# Reading an antibody interface on arsenate reductase, one mutation at a time

Target, arsenate reductase from Rhodobacterales (possibly one domain of it): MLIYGLKNCDTCRKAMRSLPDAKLIDVRADGVPVDVMGQAFNTFGDALVNKRSTTWRALTESQRAEDTLELLSEHPALMKRPLIACNDKVFLGWNNEIEADIKALS

Starting antibody Fv, heavy chain (VH) then light chain (VL): VH: EVQLVESGGDLVKPGGSLKLSCAASRFTLNKRGMSWVRQTPDKRLEWVATIYSRLNLIYYPDSVKGRFTISRDNAKNTLYLQMSSLRSEDTAMYYCARSGHSAMAYWGQGTSVTVSS VL: DVVMTQTPLSLPVSLGDQASISCRSSQSLVKGDGTLQLHWYLQKPGQSPKVLMYKVSNRASGVSDRFSGSGSGTDFTLKISRVEAEDLGVYFCSQSTNPPYTFGAGTKLELK

Predicted complex (target, then binder):
Amino acid sequence: MLIYGLKNCDTCRKAMRSLPDAKLIDVRADGVPVDVMGQAFNTFGDALVNKRSTTWRALTESQRAEDTLELLSEHPALMKRPLIACNDKVFLGWNNEIEADIKALS
Amino acid sequence: EVQLVESGGDLVKPGGSLKLSCAASRFTLNKRGMSWVRQTPDKRLEWVATIYSRLNLIYYPDSVKGRFTISRDNAKNTLYLQMSSLRSEDTAMYYCARSGHSAMAYWGQGTSVTVSS
Amino acid sequence: DVVMTQTPLSLPVSLGDQASISCRSSQSLVKGDGTLQLHWYLQKPGQSPKVLMYKVSNRASGVSDRFSGSGSGTDFTLKISRVEAEDLGVYFCSQSTNPPYTFGAGTKLELK
Repeated sequence: MLIYGLKNCDTCRKAMRSLPDAKLIDVRADGVPVDVMGQAFNTFGDALVNKRSTTWRALTESQRAEDTLELLSEHPALMKRPLIACNDKVFLGWNNEIEADIKALS
Repeated sequence: EVQLVESGGDLVKPGGSLKLSCAASRFTLNKRGMSWVRQTPDKRLEWVATIYSRLNLIYYPDSVKGRFTISRDNAKNTLYLQMSSLRSEDTAMYYCARSGHSAMAYWGQGTSVTVSS
Repeated sequence: DVVMTQTPLSLPVSLGDQASISCRSSQSLVKGDGTLQLHWYLQKPGQSPKVLMYKVSNRASGVSDRFSGSGSGTDFTLKISRVEAEDLGVYFCSQSTNPPYTFGAGTKLELK
């Protein structure tokens, strides 16, 4: 089980505390594997993009017109977090419903 | 101004192979989502393949999966569609397209493929 | 697969008429707080399709403000406030939410 996010992200820390066997992957340092990114895009579409971030606000209009997958490849910090990969499924964010769903898979 | 020029369409027999090309100018392929879309004789549009260039992530519908391969040559700024095991149902005008705002924002003029005995 | 159903398939008009074209998806195009990936294309006779509207209501560059798009969930509409001769052709809706990306069958806008 892999958690894609950032070391200083509070929701990522909450997920890690609840999932002791999970490994955190820092997306700025290591990115997201193409197969995981593809699965996330199929599930969430452009809802993966954090349009409230300072990184988003710094983009030009031409950059914002790019495909979600191209944007997230160039700017991994734009991805909403955590993205949790477990048993060929992906989850975005952390709440009680996501926690219950993930634990039902184990 | 983005320009896309398709080539390589031909008449082929069922079971044959064909490679289509799409020469791009005024932008670089390695930073853009690129697609092939076909228009069948009844004028319906059918998506055929997409490549997201930075990730090299590739999508196909089941109708062509395993028979068609999308690829690119970044040095030539050219997109390809390798078609094999061609069927009469593959007869269509084939367009390449570049995405913008998640739509197919720029289209070439197409190249014609006919699969017939 | 998301099936896109357009109505009508043929729309005869007089120049100056208001025209309305419907597109319905077999599944919701909503994904969380993401944008609705519903697009409109116009194919004039003898030409390639060209993007007309993207993400429901956004006009592509150079498209007249006589065109407007609306809708939500599964029901989408393209409206032309006053039809001009340059508007004649076949209109396609499409979705790009999930592969396989799919198109409607088209609506032919033609003179009576």

Arsenate reductases convert arsenate to arsenite. Everything below is computed, not measured: a model predicted the structures, and its score for each interface, not a lab assay, decided every outcome. Antibody residues are numbered sequentially along each chain, so the numbers will not match standard antibody schemes.

## The site

The antibody sat on a surface with two characters. One part was greasy: the target's Val34, Met37 and Leu69 lay close together, and heavy-chain Leu55 and Leu57 packed against them. Around that patch ran a strongly acidic rim made of the target's Glu66, Asp67, Glu70 and Glu74. Heavy-chain Arg32 formed a salt bridge with Glu66, and heavy-chain Arg54 formed one with Glu74.

The light chain covered a neighboring stretch of the target, from Asn42 to Asp46. There light-chain Lys31 reached the backbone of Asn42, while light-chain Thr35 and Gln37 hydrogen-bonded to Asp46. Light-chain Asp33 paired with the target's Lys80. The starting design was the first baseline, and each candidate was compared with the best design so far.

## Heavy-chain Leu55Asn

The first candidate swapped heavy-chain Leu55 for asparagine, and predicted affinity fell sharply. The baseline was kept. Leu55, in CDR-H2, had packed on the target's Val34, Met37, Leu69 and Ser73. With asparagine there, the model could not place the residue with confidence. A likely reason is that a polar side chain was a poor substitute for leucine against this greasy patch, at least with the loop sitting as it did in this baseline.

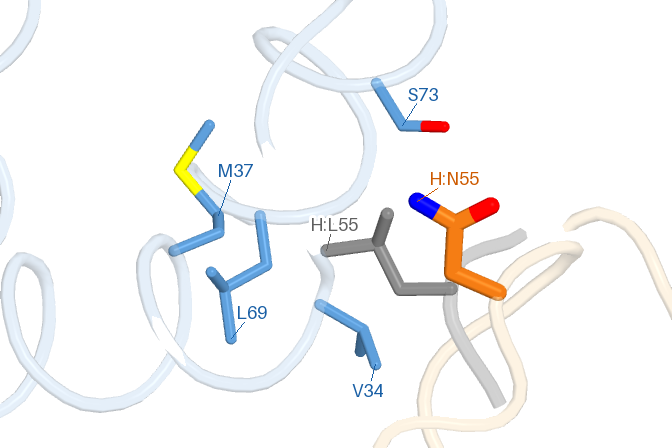
Heavy-chain Leu55Asn, old side chain in gray and new one in orange, laid onto the earlier design's pose beside the target's Val34, Met37, Leu69 and Ser73 in blue. In every panel, a dashed line is a polar contact in that particular model; only those that persist from model to model count as bonds in the text.

## Light-chain Tyr101Lys

Next, light-chain Tyr101 in CDR-L3 became lysine. Predicted affinity was essentially unchanged, so the baseline stayed as it was. The tyrosine had only grazed the target's Phe41, and the lysine made no lasting contact at all. With so little at stake in either version, a flat result is unsurprising.

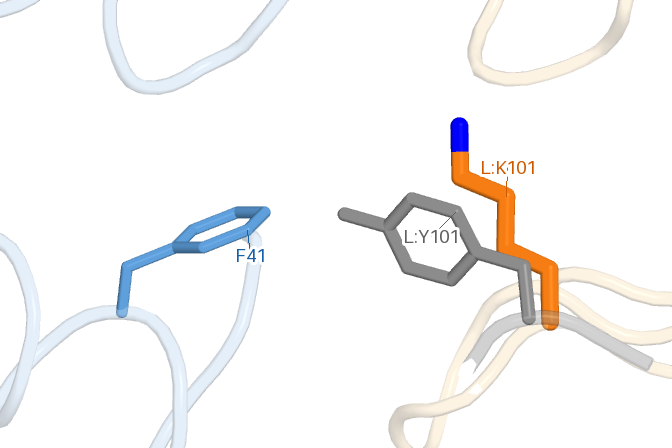
Light-chain Tyr101Lys near the target's Phe41.

## Heavy-chain Arg32Lys and Ser102Tyr

This candidate carried two mutations, Arg32Lys in CDR-H1 and Ser102Tyr in CDR-H3. Together they are expected to reduce affinity by a large margin, and the baseline held. Arg32 had made the salt bridge with the target's Glu66, while Ser102 had only brushed Ala65 and Asp67. Neither replacement could be positioned reliably. Lysine keeps the positive charge and tyrosine adds a great deal of bulk, but the pair was tested together, so the blame cannot be divided.

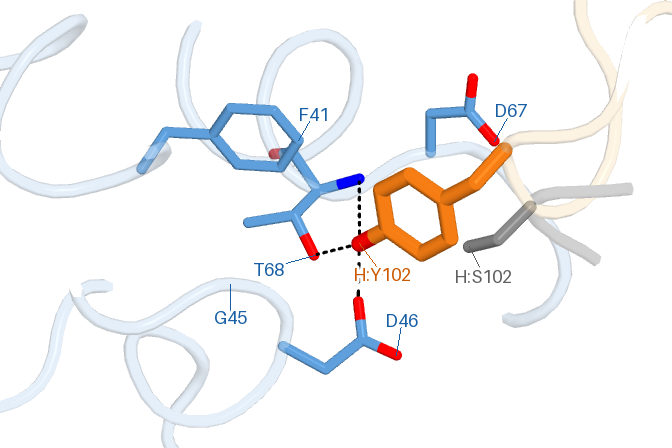
Heavy-chain Ser102Tyr near the target's Phe41, Gly45, Asp46, Asp67 and Thr68.

## Heavy-chain Ser102Asp

Here Ser102 changed alone, to aspartate, and the prediction hardly moved. The baseline was not replaced. The new residue gained hydrogen bonds to the target's Thr68 and, through its own backbone, to Asp67. It also placed a negative charge near the target's Asp46 and Asp67. Elsewhere, heavy-chain Arg54 picked up a hydrogen bond to the backbone of Glu70, while Leu57 lost its packing on Leu69 and Ser99 its hydrogen bond to Asp67. The gains and losses may simply have offset one another.

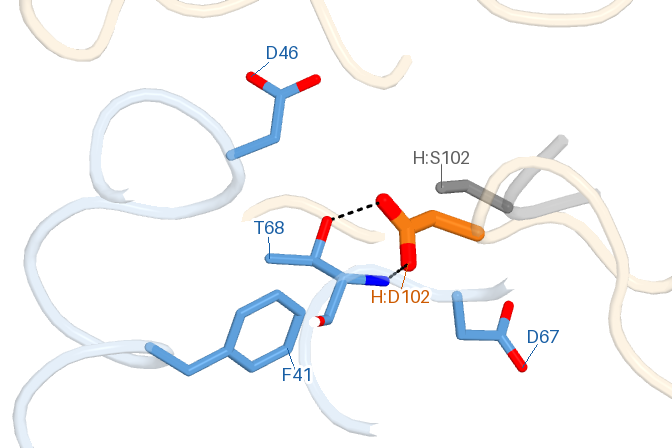
Heavy-chain Ser102Asp near the target's Phe41, Asp46, Asp67 and Thr68.

## Heavy-chain Leu57Asp

Replacing heavy-chain Leu57 with aspartate brought a steep drop in predicted affinity, and the baseline remained. In CDR-H2, Leu57 had packed on the target's Val34, Gly38 and Leu69. The aspartate had no trustworthy placement. The probable cause is that a charged side chain gains nothing from nonpolar neighbors like these.

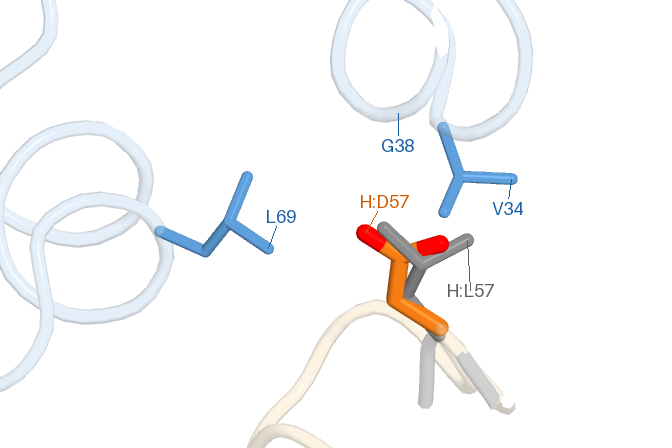
Heavy-chain Leu57Asp, laid onto the earlier design's pose, beside the target's Val34, Gly38 and Leu69.

## Light-chain Gly34Glu

Light-chain Gly34, in CDR-L1, became glutamate. Predicted affinity fell, though not drastically, and the baseline was retained. The glycine had made only slight contact with the target's Asp46 and Ala47. Glutamate packed on both and formed salt bridges with Lys51 and Lys80, which looks like an improvement on paper. However, its neighbor Thr35 lost both of its hydrogen bonds to Asp46. Perhaps the larger side chain disturbed a loop that had fitted well without it.

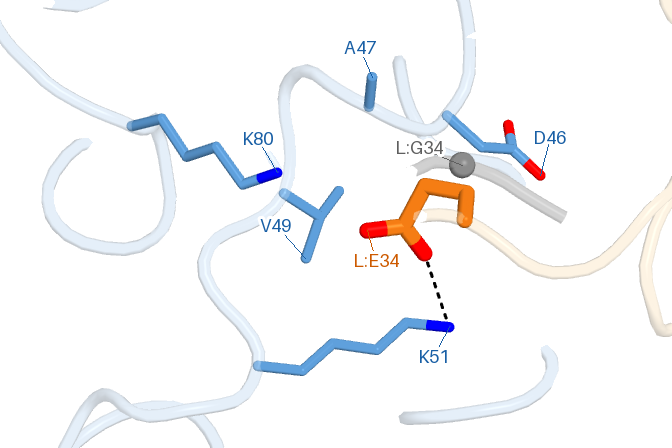
Light-chain Gly34Glu near the target's Asp46, Ala47, Val49, Lys51 and Lys80.

## Heavy-chain His101Trp

With tryptophan in place of heavy-chain His101, predicted affinity dropped severely. The baseline carried on unchanged. His101, in CDR-H3, had packed on the target's Ala65 and joined it through a hydrogen bond between the two backbones. The model gave no dependable position for the tryptophan. Its size is the likeliest problem, since the histidine had already sat close against Ala65.

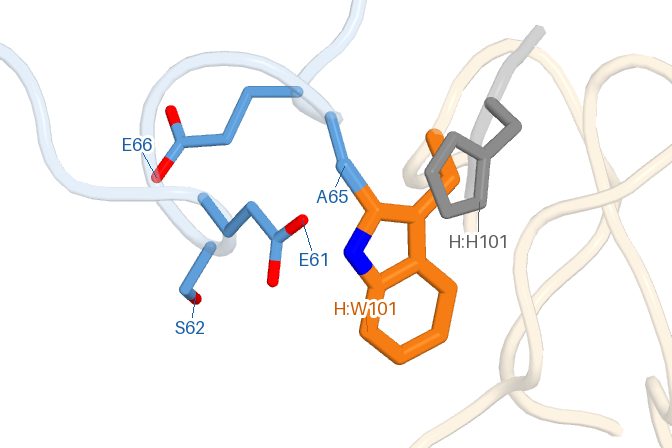
Heavy-chain His101Trp near the target's Glu61, Ser62, Ala65 and Glu66.

## Heavy-chain Arg32Asp

Heavy-chain Arg32 was then turned into aspartate, which is expected to reduce affinity greatly. The baseline survived again. The arginine's salt bridge with the target's Glu66 was gone, and the aspartate could not be placed with any certainty. This swap reversed the charge, so repulsion from the acidic rim is a reasonable explanation.

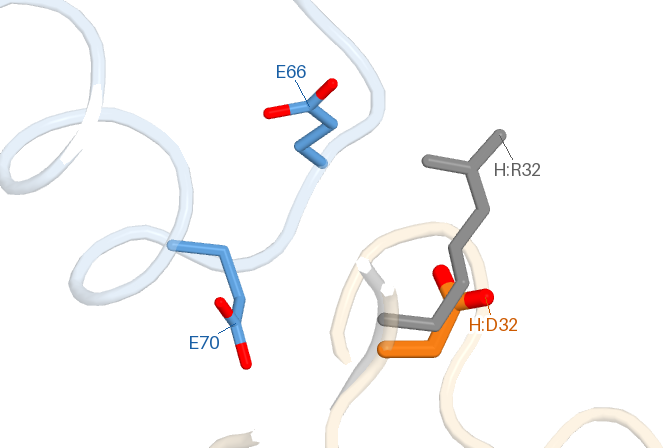
Heavy-chain Arg32Asp near the target's Glu66 and Glu70.

## Heavy-chain His101Asn and light-chain Pro99Val

This candidate paired His101Asn in CDR-H3 with Pro99Val in CDR-L3 of the light chain. Predicted affinity rose, and the double mutant became the new baseline. Heavy-chain Asn101 kept both of the histidine's contacts with the target's Ala65: the packing and the backbone-to-backbone hydrogen bond. At light-chain position 99, neither proline nor valine held a steady contact. The contacts therefore do not explain the gain, and it cannot be credited to either mutation separately.

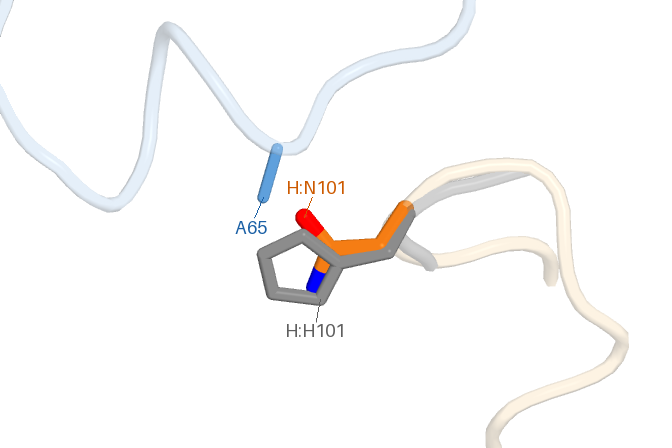
Heavy-chain His101Asn near the target's Ala65.

## Heavy-chain Leu55Pro

On the new baseline, heavy-chain Leu55 was changed to proline, and predicted affinity declined clearly. The mutation was not carried forward. The antibody shifted on the target, leaving Pro55 packed only on Ser73, without the leucine's contacts to Val34, Met37 and Leu69. Heavy-chain Tyr52 gained packing on Glu70, and Leu57 gained packing on Ser73. The backbone of Arg54 now hydrogen-bonded to Ser73 instead of Glu70, its packing on Glu70 disappeared, and Gly33 lost its backbone hydrogen bond to Asp67. This was a broad exchange of contacts, and it does not single out one cause.

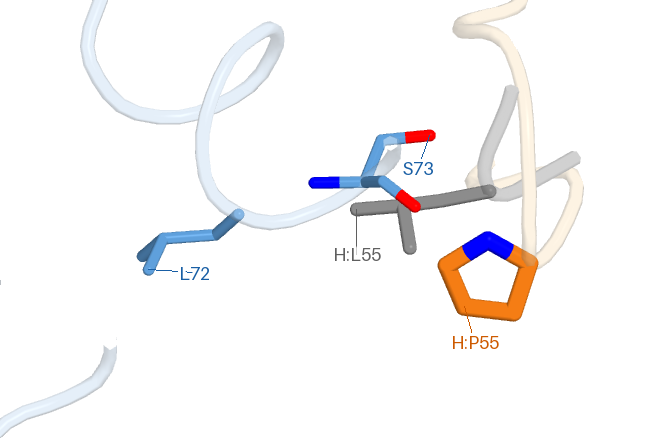
Heavy-chain Leu55Pro, with the old binder laid onto the new pose, near the target's Leu72 and Ser73.

## Heavy-chain Tyr52Trp and Ser53Asn

Two neighbors in CDR-H2 changed together, Tyr52 to tryptophan and Ser53 to asparagine. The predicted loss was large, and the baseline stood. Tyr52 had packed on the target's Asp67 and Leu69, and the backbone of Ser53 had hydrogen-bonded to Glu70. Neither new residue was modelled with confidence. Both side chains are bigger than those they replaced, so crowding is possible, but nothing here shows which mutation did the harm.

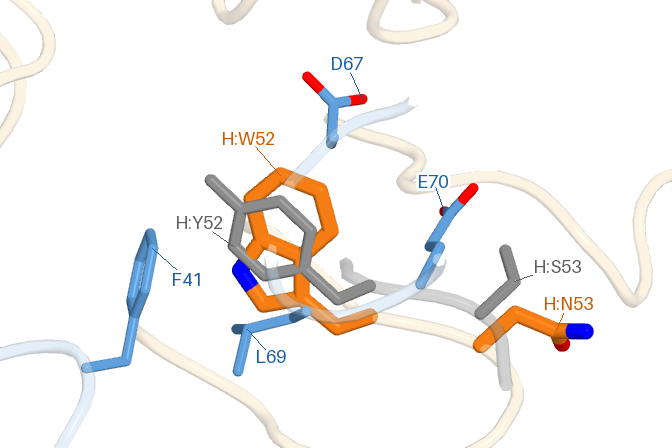
Heavy-chain Tyr52Trp and Ser53Asn near the target's Phe41, Asp67, Leu69 and Glu70.

## Light-chain Gly34Ser

Light-chain Gly34 was tried next as serine, a much smaller change than glutamate. It too is expected to reduce affinity, by a moderate amount, and was left out of the baseline. The serine touched the target's Phe44, Gly45, Asp46 and Ala47 only lightly. Meanwhile, light-chain Asp33 lost its salt bridge with Lys80, and Gln37 its hydrogen bond to Asp46. As with glutamate, even a modest side chain here may have unsettled the contacts around it.

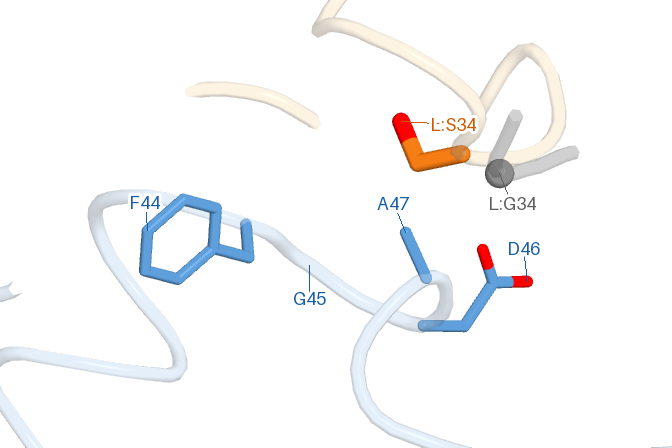
Light-chain Gly34Ser near the target's Phe44, Gly45, Asp46 and Ala47.

## Light-chain Lys31Ile

Isoleucine at light-chain position 31 caused a major fall in predicted affinity, so the baseline kept its lysine. In CDR-L1, Lys31 had hydrogen-bonded to the backbone of the target's Asn42 and packed on Thr43 and Phe44. No convincing placement emerged for the isoleucine. Its side chain cannot form hydrogen bonds, which plausibly accounts for part of the loss.

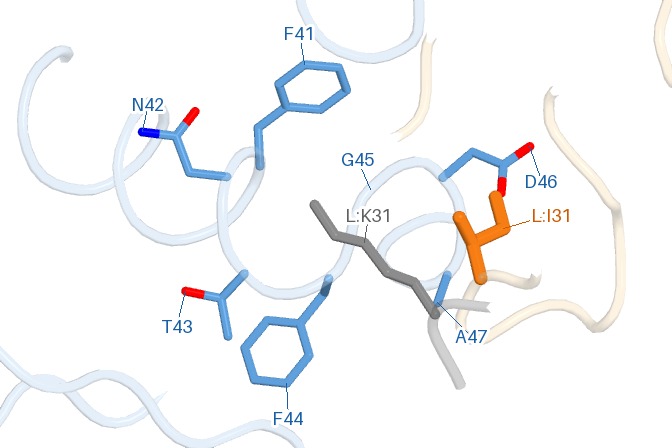
Light-chain Lys31Ile, laid onto the earlier design's pose, near the target's Asn42, Thr43, Phe44 and Asp46.

## Heavy-chain Leu55Asn, on the newer baseline

Leu55Asn now returned in a background that already held heavy-chain Asn101 and light-chain Val99. This time predicted affinity rose, and the candidate became the baseline. The antibody shifted, and Asn55 itself ended up without a steady contact to the target. Around it, the side chain of heavy-chain Ser53 gained hydrogen bonds to Glu70 and Glu74, and Tyr52 gained packing on Glu70. In exchange, Gly33 lost its backbone hydrogen bond to Asp67, and Arg54 lost its backbone hydrogen bond to Glu70 and its packing there. The benefit probably came from the rearranged neighbors rather than from the asparagine's own contacts.

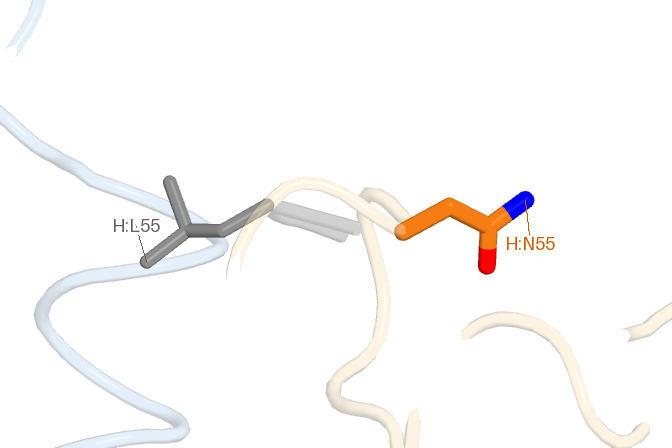
Heavy-chain Leu55Asn, with the old binder laid onto the new pose; no target residue lies close enough to be drawn.

## Heavy-chain Tyr59Ser and light-chain Asp33Glu

This pair joined Tyr59Ser in CDR-H2 with Asp33Glu in CDR-L1. Predicted affinity fell heavily, and the baseline was unchanged. In the shifted pose, Tyr59 had packed on the target's Val34, Gly38 and Leu69, with its side chain hydrogen-bonded to the backbone of Val34 and Gly38. Serine merely grazed Val34. On the light chain, Glu33 kept the backbone hydrogen bond to Asp46 but lost the aspartate's salt bridge with Lys51. A new salt bridge from heavy-chain Lys65 to the target's Asp35 did not rescue the score. The small serine gave up a large contact area, yet the two mutations were never separated.

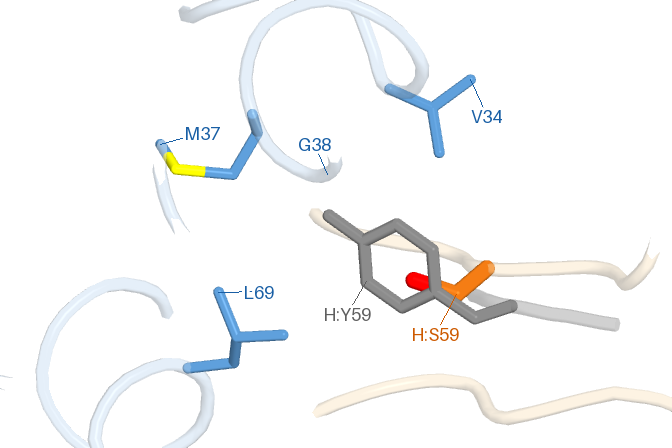
Heavy-chain Tyr59Ser near the target's Val34, Met37, Gly38 and Leu69.

## Heavy-chain Arg32Tyr and light-chain Thr35Val

Heavy-chain Arg32 became tyrosine while light-chain Thr35 became valine. The prediction came out level with the baseline, which was kept. Tyr32 lost the salt bridge with the target's Glu66 and only skimmed Glu70, while the backbone of heavy-chain Gly33 lost its hydrogen bond to Glu70. Val35 gave up the threonine's hydrogen bond to Asp46. Unlike aspartate, tyrosine brings no negative charge to the acidic rim, which may be why this change was tolerated.

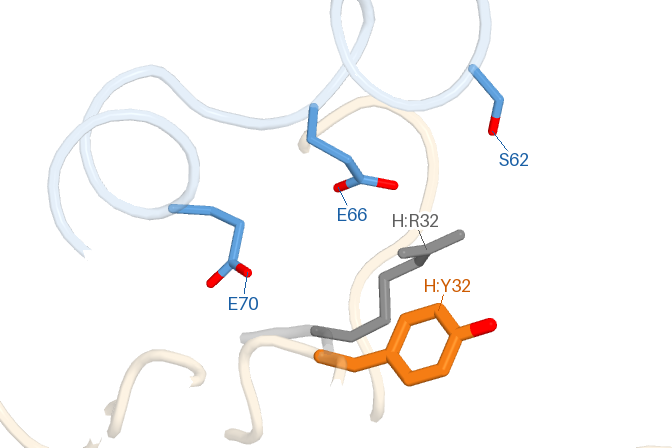
Heavy-chain Arg32Tyr near the target's Ser62, Glu66 and Glu70.

## Light-chain Thr35Val

Finally, light-chain Thr35Val was tested without its partner. Again there was no meaningful change in predicted affinity, and the baseline stayed in place. The hydrogen bond to the target's Asp46 was replaced by a faint touch, so that bond appears to contribute little in this pose. Since the single and double mutants both matched the baseline, Arg32Tyr seems to cost little as well.

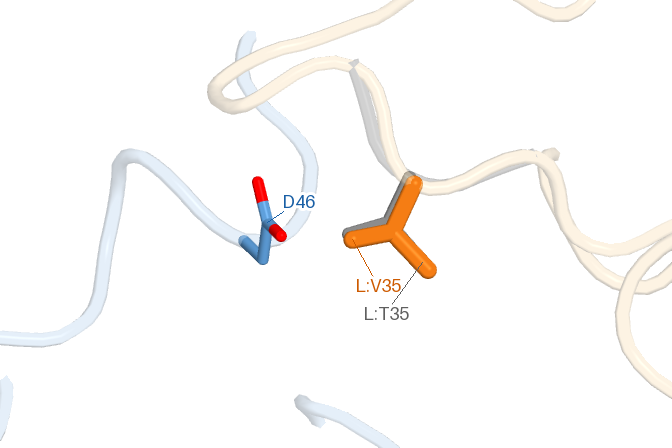
Light-chain Thr35Val near the target's Asp46.

## The final design

The best design carried heavy-chain His101Asn and Leu55Asn with light-chain Pro99Val, and its predicted affinity was far above that of the start. Its interface was modelled with confidence. Light-chain Val99, idle when first introduced, now packed on the target's Phe41, and its backbone hydrogen-bonded to Asn42.

Final design, heavy chain then light chain: VH: EVQLVESGGDLVKPGGSLKLSCAASRFTLNKRGMSWVRQTPDKRLEWVATIYSRNNLIYYPDSVKGRFTISRDNAKNTLYLQMSSLRSEDTAMYYCARSGNSAMAYWGQGTSVTVSS VL: DVVMTQTPLSLPVSLGDQASISCRSSQSLVKGDGTLQLHWYLQKPGQSPKVLMYKVSNRASGVSDRFSGSGSGTDFTLKISRVEAEDLGVYFCSQSTNVPYTFGAGTKLELK

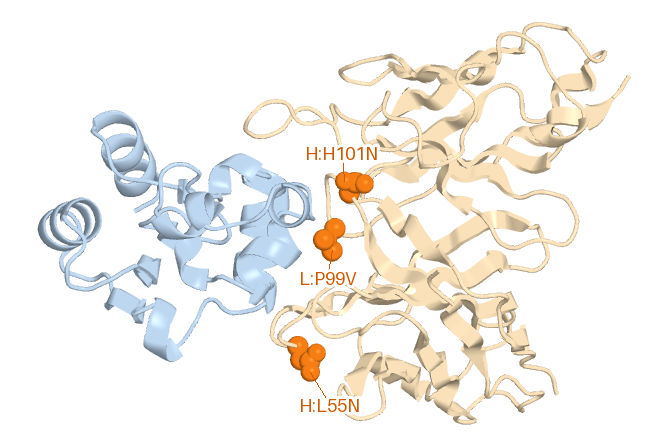
The whole final complex, target in pale blue and binder in pale orange, with the side chains that differ from the start shown as orange spheres.

## What this target wants from a binder

The predictions favor a heavy chain that fills the greasy patch and respects the acidic rim. Position 57 wants a nonpolar side chain such as leucine against Val34, Met37 and Leu69, and aspartate should be avoided. Tyr59 looks valuable beside it, although its only test was shared with a light-chain change. Tyr52 and Ser53 are also best left alone, with the same caution. Position 55 depends on context: asparagine hurt in the first pose and helped in the later background, where proline did not.

Along the rim, Arg54 keeps a salt bridge with Glu74 in the final design. Position 32 accepts arginine or, apparently, tyrosine, but not aspartate; lysine was never tested alone. In CDR-H3, position 101 favors a modest residue over tryptophan, and position 102 tolerates aspartate.

On the light chain, the predictions favor lysine over isoleucine at position 31 and glycine at position 34, where both larger residues did worse. Positions 35 and 101 look more forgiving. The broader lesson is that a mutation should be judged in its background, because a small shift in pose can change what a side chain is worth.